# Reading nanobody mutations against a RelE/ParE family toxin

The target is a type II toxin-antitoxin system RelE/ParE family toxin from Sphingobacteriaceae.

Target sequence: MITYKTVLYLKAQRELSKSYEWYEKQKSGLGEKFINQVKLDFQVIAKNPKHYPNKASKYREFVMKNYPYLIIYEIDEVNNEILIASIFHEKRNPKLK

Starting nanobody, numbered sequentially: QVQLQESGGGLVQAGGSLRLSCAASGHTSNINAIGWFRQAPGKEREFVGAILWSIPYTSYADSVKDRFTISRDNAKNTVYLEMNNLKPEDTAVYYCAAIARGRRFTIYEEDFAYWGQGTQVTVSS

All structures and binding effects here are computed, and only experiments could confirm them.

## Round 1: Thr28→Ile

Binder Thr28, in CDR1, makes no lasting contact with the target. Does a hydrophobic replacement matter here?

Prediction: The variant ranks about level with the start, which remains the incumbent, or best design so far. Ile28 forms no steady contact either, probably explaining the tie.

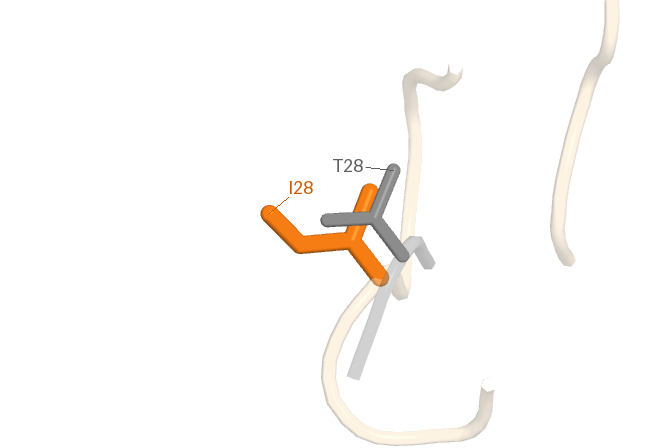
Thr28→Ile, with the old side chain gray and the new one orange; target residues, blue in these close-ups, are too distant to appear. The close-ups each come from a single predicted structure, whose polar contacts are dashed; the discussion ignores those that don't recur across predictions.

## Round 2: Ile55→Glu/Arg104→Val

In CDR2, Ile55 rests against the target's helical Leu16, Ser17 and Tyr20. In CDR3, Arg104 lies against target Val7 and Tyr9. What follows from adding one charge and removing another?

Prediction: The pair ranks far worse, with no reliable binding mode. Glutamate may suit the largely nonpolar patch poorly, and valine may lack reach, but their effects cannot be separated.

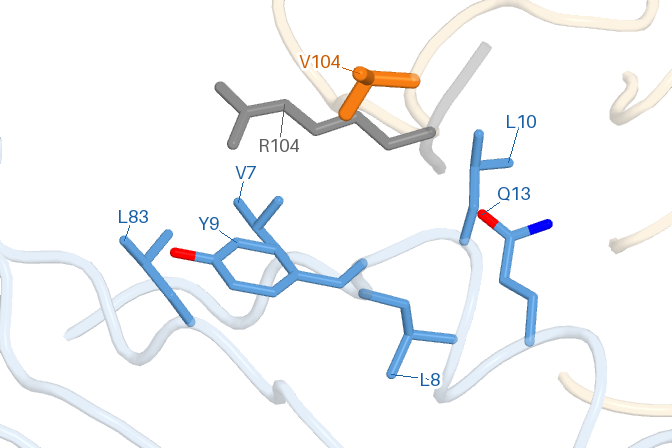
Arg104→Val, overlaid on the incumbent's pose, near target Val7, Tyr9 and Leu10.

## Round 3: Ile55→Leu

Can an isomer stand in for Ile55 against target Leu16, Ser17 and Tyr20?

Prediction: The mutation is computed to be unfavorable. Leu55 keeps target Leu16 and Tyr20 but trades Ser17 for Ile35, suggesting that shape matters alongside hydrophobicity.

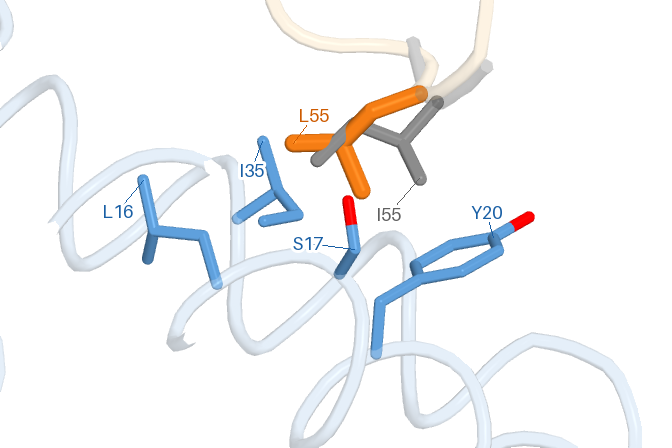
Ile55→Leu beside target Leu16, Ser17, Tyr20 and Ile35.

## Round 4: Leu52→Phe

CDR2's Leu52 only grazes target Leu8 and Gln13. What does an aromatic ring do here?

Prediction: The design ranks much worse, and its placement becomes uncertain. The ring may disturb the loop, though such light contacts explain little.

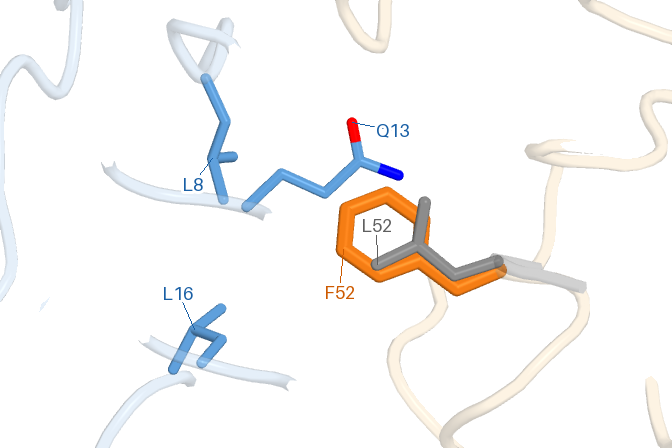
Leu52→Phe near target Leu8, Gln13 and Leu16.

## Round 5: Arg103→Pro

Arg103, in CDR3, brushes target Leu10 and Gln13. How does a more rigid backbone fare?

Prediction: Proline is computed to be strongly unfavorable, leaving no dependable pose. It restricts backbone angles and lacks an amide hydrogen, either of which could upset the loop.

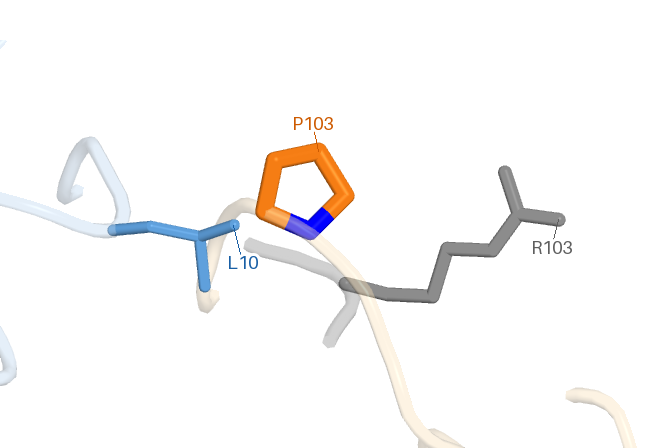
Arg103→Pro, overlaid on the incumbent's pose, near target Leu10.

## Round 6: Gly102→Gln

CDR3's Gly102 makes glancing contact with target Leu10. What happens when it acquires a polar side chain?

Prediction: The variant ranks worse. Gln102 still only skims target Leu10, so it may sacrifice glycine's flexibility for nothing.

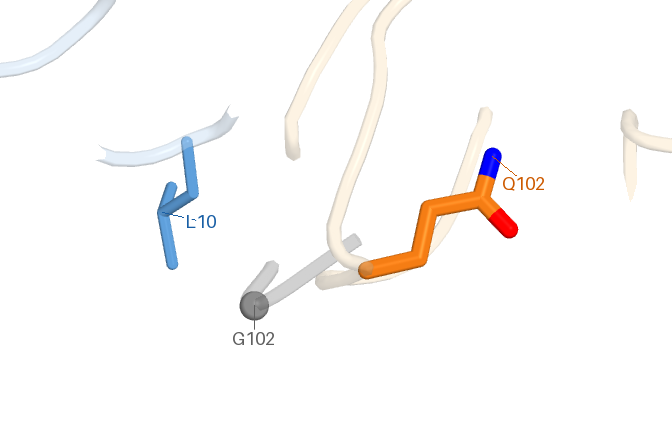
Gly102→Gln beside target Leu10.

## Round 7: Leu52→Val/Phe105→Leu

Leu52 lightly touches target Leu8 and Gln13. CDR3's Phe105 packs against that leucine, pairs with it backbone to backbone, and makes a backbone hydrogen bond to Gln13. Will smaller hydrophobic residues serve?

Prediction: Together they rank far worse, and no convincing pose emerges. Lost packing is plausible, but this round cannot assign it to either mutation.

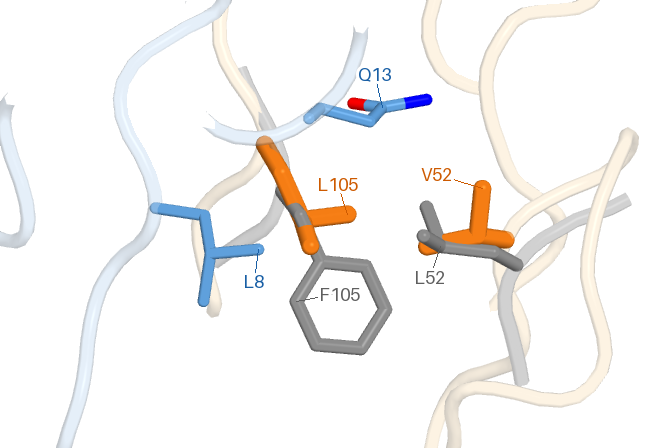
Leu52→Val/Phe105→Leu near target Leu8 and Gln13.

## Round 8: Thr58→Tyr

Thr58, in CDR2, hydrogen-bonds to Lys39 on a target helix. How does a bulkier hydroxyl-bearing residue compare?

Prediction: Tyrosine is computed to be unfavorable. The hydrogen bond to target Lys39 persists, so the contacts leave the decline unexplained.

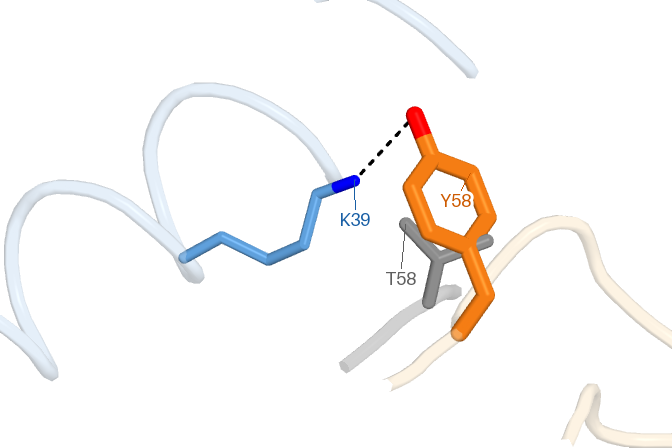
Thr58→Tyr beside target Lys39.

## Round 9: Arg103→Thr

Binder Arg103 sits at the fringe of target Leu10 and Gln13. What does a short, neutral side chain change?

Prediction: The ranking is essentially unchanged, and the incumbent stays. Thr103 grazes only target Leu10, suggesting that arginine's length and charge contribute little.

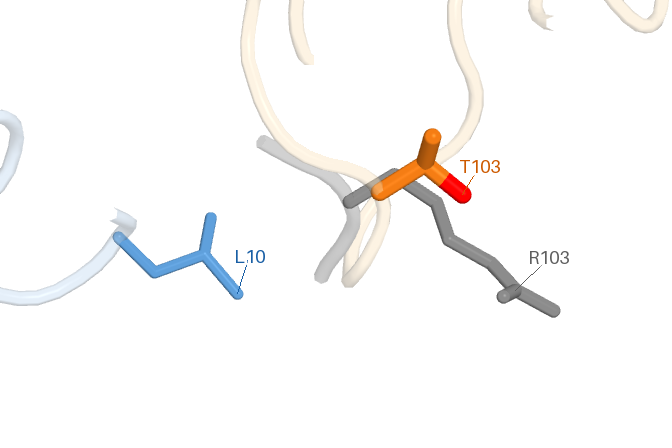
Arg103→Thr near target Leu10.

## Round 10: Tyr57→Arg

CDR2's Tyr57 nestles among target Leu8, Ile35, Lys39 and Phe42. Can arginine take its place?

Prediction: This is computed to be highly unfavorable, with no trustworthy pose. A positive charge probably fits badly among hydrophobic side chains and beside a lysine.

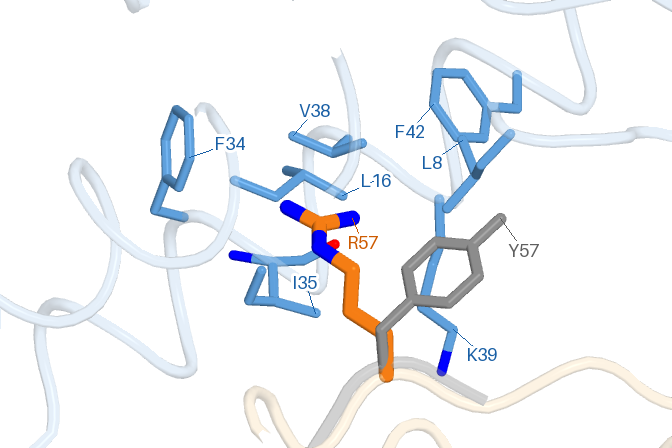
Tyr57→Arg, overlaid on the incumbent's pose, among target Leu8, Ile35, Lys39 and Phe42.

## Round 11: Gly102→Ile/Phe105→Tyr

Gly102 skims target Leu10, while Phe105 packs against target Leu8 and uses its backbone to bond with Leu8 and Gln13. What comes of enlarging both?

Prediction: The combination ranks far worse and cannot be placed with confidence. Losing glycine again may contribute, but the added hydroxyl could too.

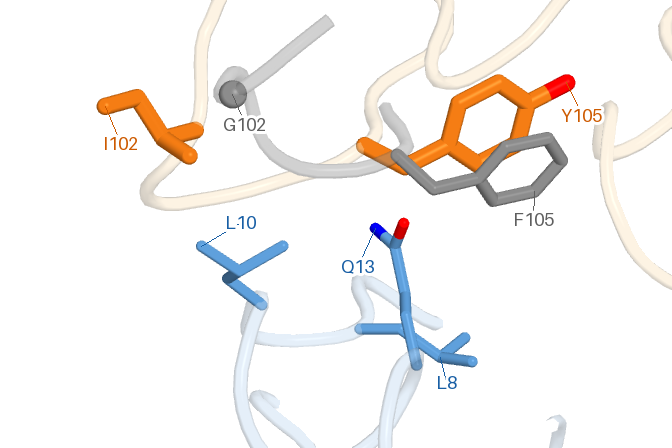
Gly102→Ile/Phe105→Tyr near target Leu8, Leu10 and Gln13.

## Round 12: Leu52→Val

Leu52 has only faint contact with target Leu8 and Gln13. How does valine fare here on its own?

Prediction: It ranks far worse, without a reliable pose, so it could account for round 7 by itself. With both larger and smaller replacements disfavored, leucine may provide a close fit that supports the loops.

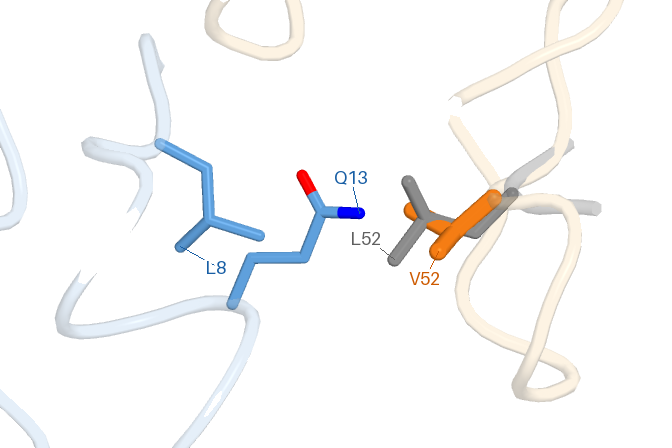
Leu52→Val near target Leu8 and Gln13.

## Round 13: Asn32→Ser/Thr106→Leu

CDR1's Asn32 hydrogen-bonds to target Gln13, and CDR3's Thr106 brushes target Val7. What if the first shrinks and the second grows?

Prediction: The pair is computed to be very unfavorable, and the pose becomes doubtful. Serine may fall short of target Gln13, or leucine may crowd the strand; neither is tested alone.

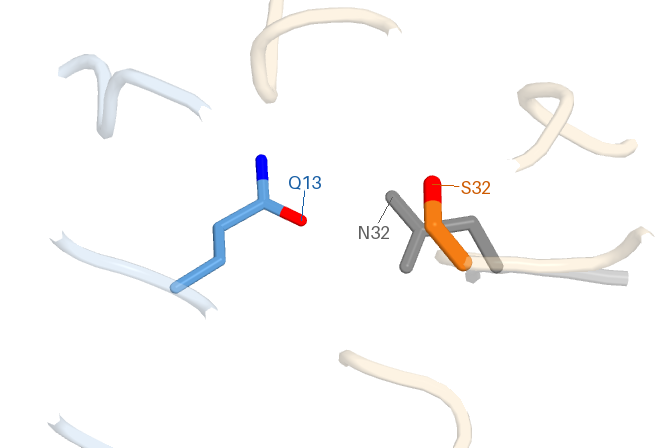
Asn32→Ser beside target Gln13.

## Round 14: Ile107→Tyr

Ile107, in CDR3, leans on Lys5 in a target strand. What does a ring with a hydroxyl offer?

Prediction: The variant ranks better and becomes the incumbent. Tyr107 keeps the packing and adds a hydrogen bond to target Glu81, probably helping through a polar group that isoleucine lacks.

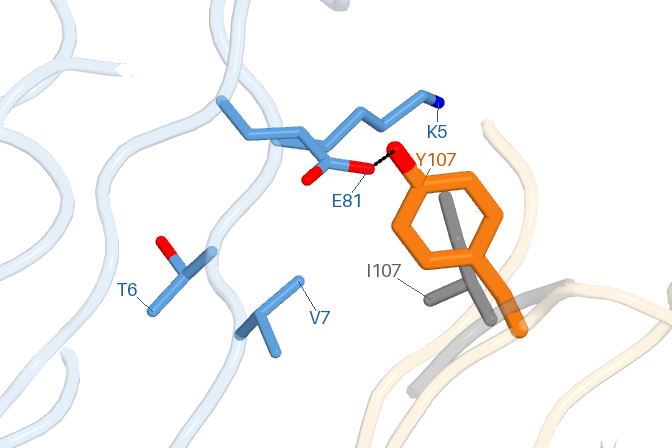
Ile107→Tyr near target Lys5, Thr6, Val7 and Glu81.

## Round 15: Phe105→Thr

In the new incumbent, Phe105 only lightly touches target Val7, Leu8 and Gln13. Would a small polar residue do?

Prediction: Threonine ranks far worse. It grazes the same residues plus target Thr6, while neighboring contacts shift. Binder Arg104 gains a salt bridge to target Glu81, and binder Thr106 packs against target Val7. However, binder Tyr107 loses its hold on target Lys5 and Glu81, and binder Tyr108 stops packing against Glu81. The phenyl ring may therefore help position CDR3.

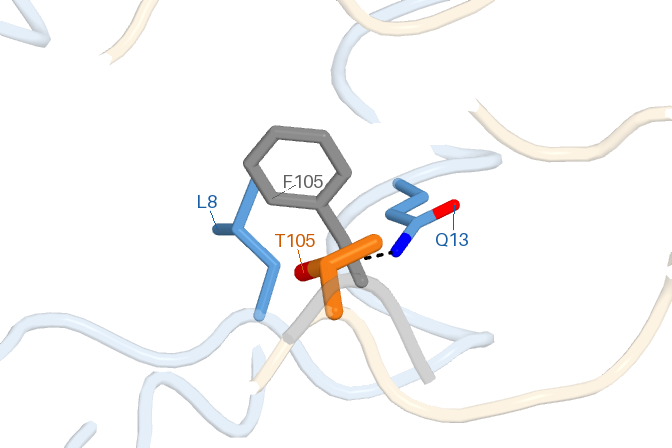
Phe105→Thr near target Leu8 and Gln13.

## Round 16: Tyr57→Phe

Tyr57 sits against target Leu8, Ile35, Lys39 and Phe42. What is the effect of removing its hydroxyl?

Prediction: The change is computed to be unfavorable. Phe57 keeps those contacts and adds target Leu16, so packing does not explain the preference for tyrosine.

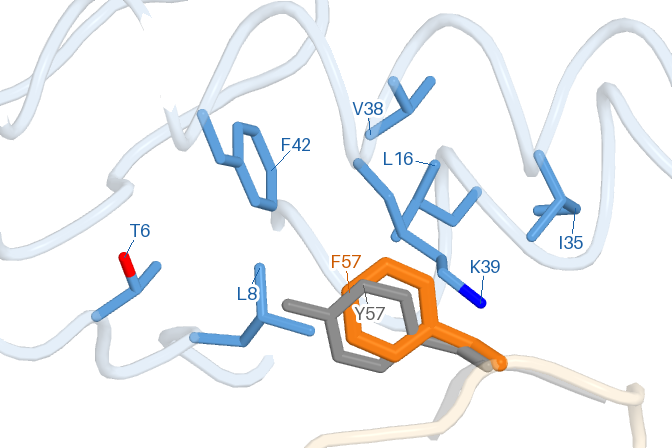
Tyr57→Phe among target Leu8, Leu16, Ile35, Lys39 and Phe42.

## Round 17: Arg103→Gly/Thr106→Ser

Arg103 grazes target Leu10 and Gln13, while Thr106 now has no steady partner. What does trimming both do?

Prediction: The pair is computed to be favorable and joins Tyr107 in the incumbent. Gly103 makes a backbone hydrogen bond to target Gln13, and Ser106 packs against target Val7. Binder Phe105 regains its backbone pairing with target Leu8 and packs against Gln13, while binder Thr58 adds a backbone hydrogen bond to target Lys39. Less bulk may let CDR3 settle closer, though the credit belongs to the pair.

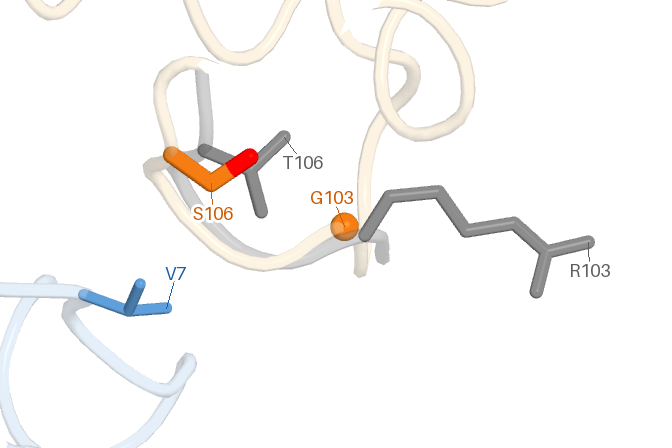
Arg103→Gly/Thr106→Ser near target Val7.

## Round 18: Gly103→Ser

Binder Gly103 bonds through its backbone to target Gln13. How does a small side chain affect this?

Prediction: Serine ranks worse. It merely brushes target Leu10 and Gln13, and binder Thr58 loses its backbone bond to target Lys39, although binder Tyr107 gains packing with target Val7. Glycine may permit a backbone shape that serine disfavors.

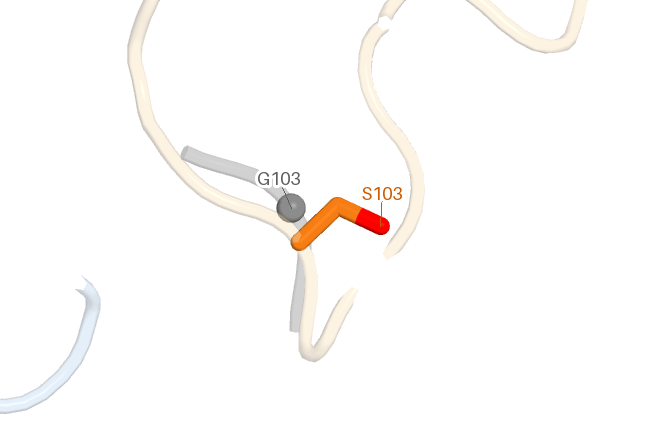
Gly103→Ser, with no target residue near enough to be drawn.

## Round 19: Tyr108→Arg

CDR3's Tyr108 packs against target Glu81 and hydrogen-bonds to it. How does a positive charge compare?

Prediction: Arginine ranks better and is kept. It forms a salt bridge with target Glu81 and both packs against and hydrogen-bonds to Asn79 in a target loop. Binder Tyr107 also picks up target Val7. Complementary charge and long reach probably explain the gain.

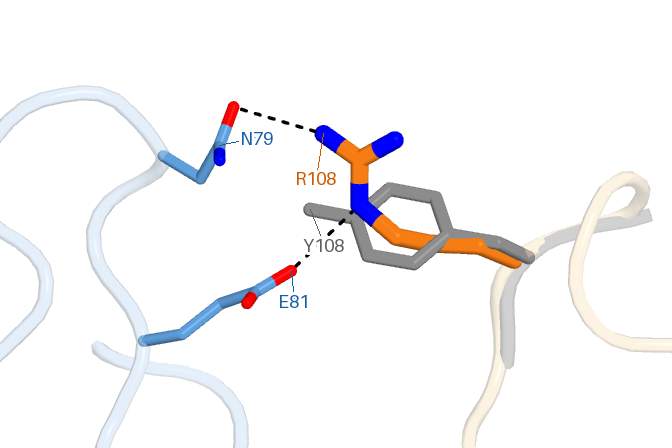
Tyr108→Arg beside target Asn79 and Glu81.

## What this target wants from a binder

The best design carries Arg103→Gly/Thr106→Ser/Ile107→Tyr/Tyr108→Arg. It ranks far better than the start, and its interface is predicted with confidence.

Final sequence: QVQLQESGGGLVQAGGSLRLSCAASGHTSNINAIGWFRQAPGKEREFVGAILWSIPYTSYADSVKDRFTISRDNAKNTVYLEMNNLKPEDTAVYYCAAIARGGRFSYREEDFAYWGQGTQVTVSS

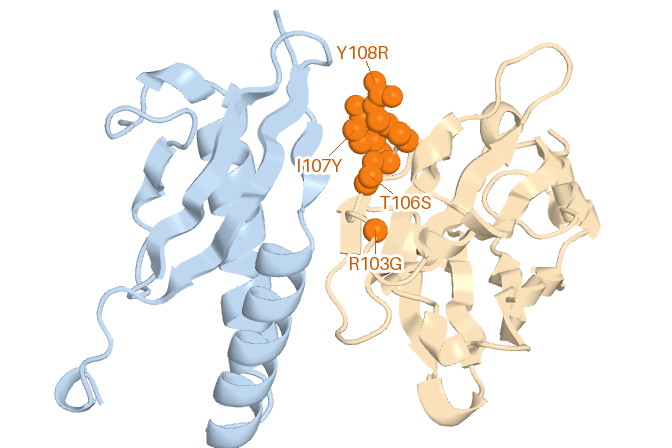
The final complex, with the target pale blue, the binder pale orange and the mutated side chains as orange spheres.

Against the target's helices, the predictions favor keeping CDR2 intact. Binder Ile55 and Pro56 cover target Tyr20, Tyr57 occupies the largely hydrophobic patch around target Leu8, Ile35 and Phe42, and the small, polar Thr58 bonds to target Lys39. Binder Leu52 and Asn32 meet target Gln13.

Along the target's strand, they favor glycine at binder positions 102 and 103, Phe105 pairing with target Leu8, and a small Ser106, tested only alongside Gly103. Around target Glu81, they favor hydrogen-bond donors and positive charge, supplied by binder Tyr107, Arg108 and Arg104.

They argue against proline at binder position 103, charge at 57, a small polar residue at 105 and resizing Leu52. Even conservative swaps at 55 and 57 rank worse, and a light contact is no sign that a position is free to change.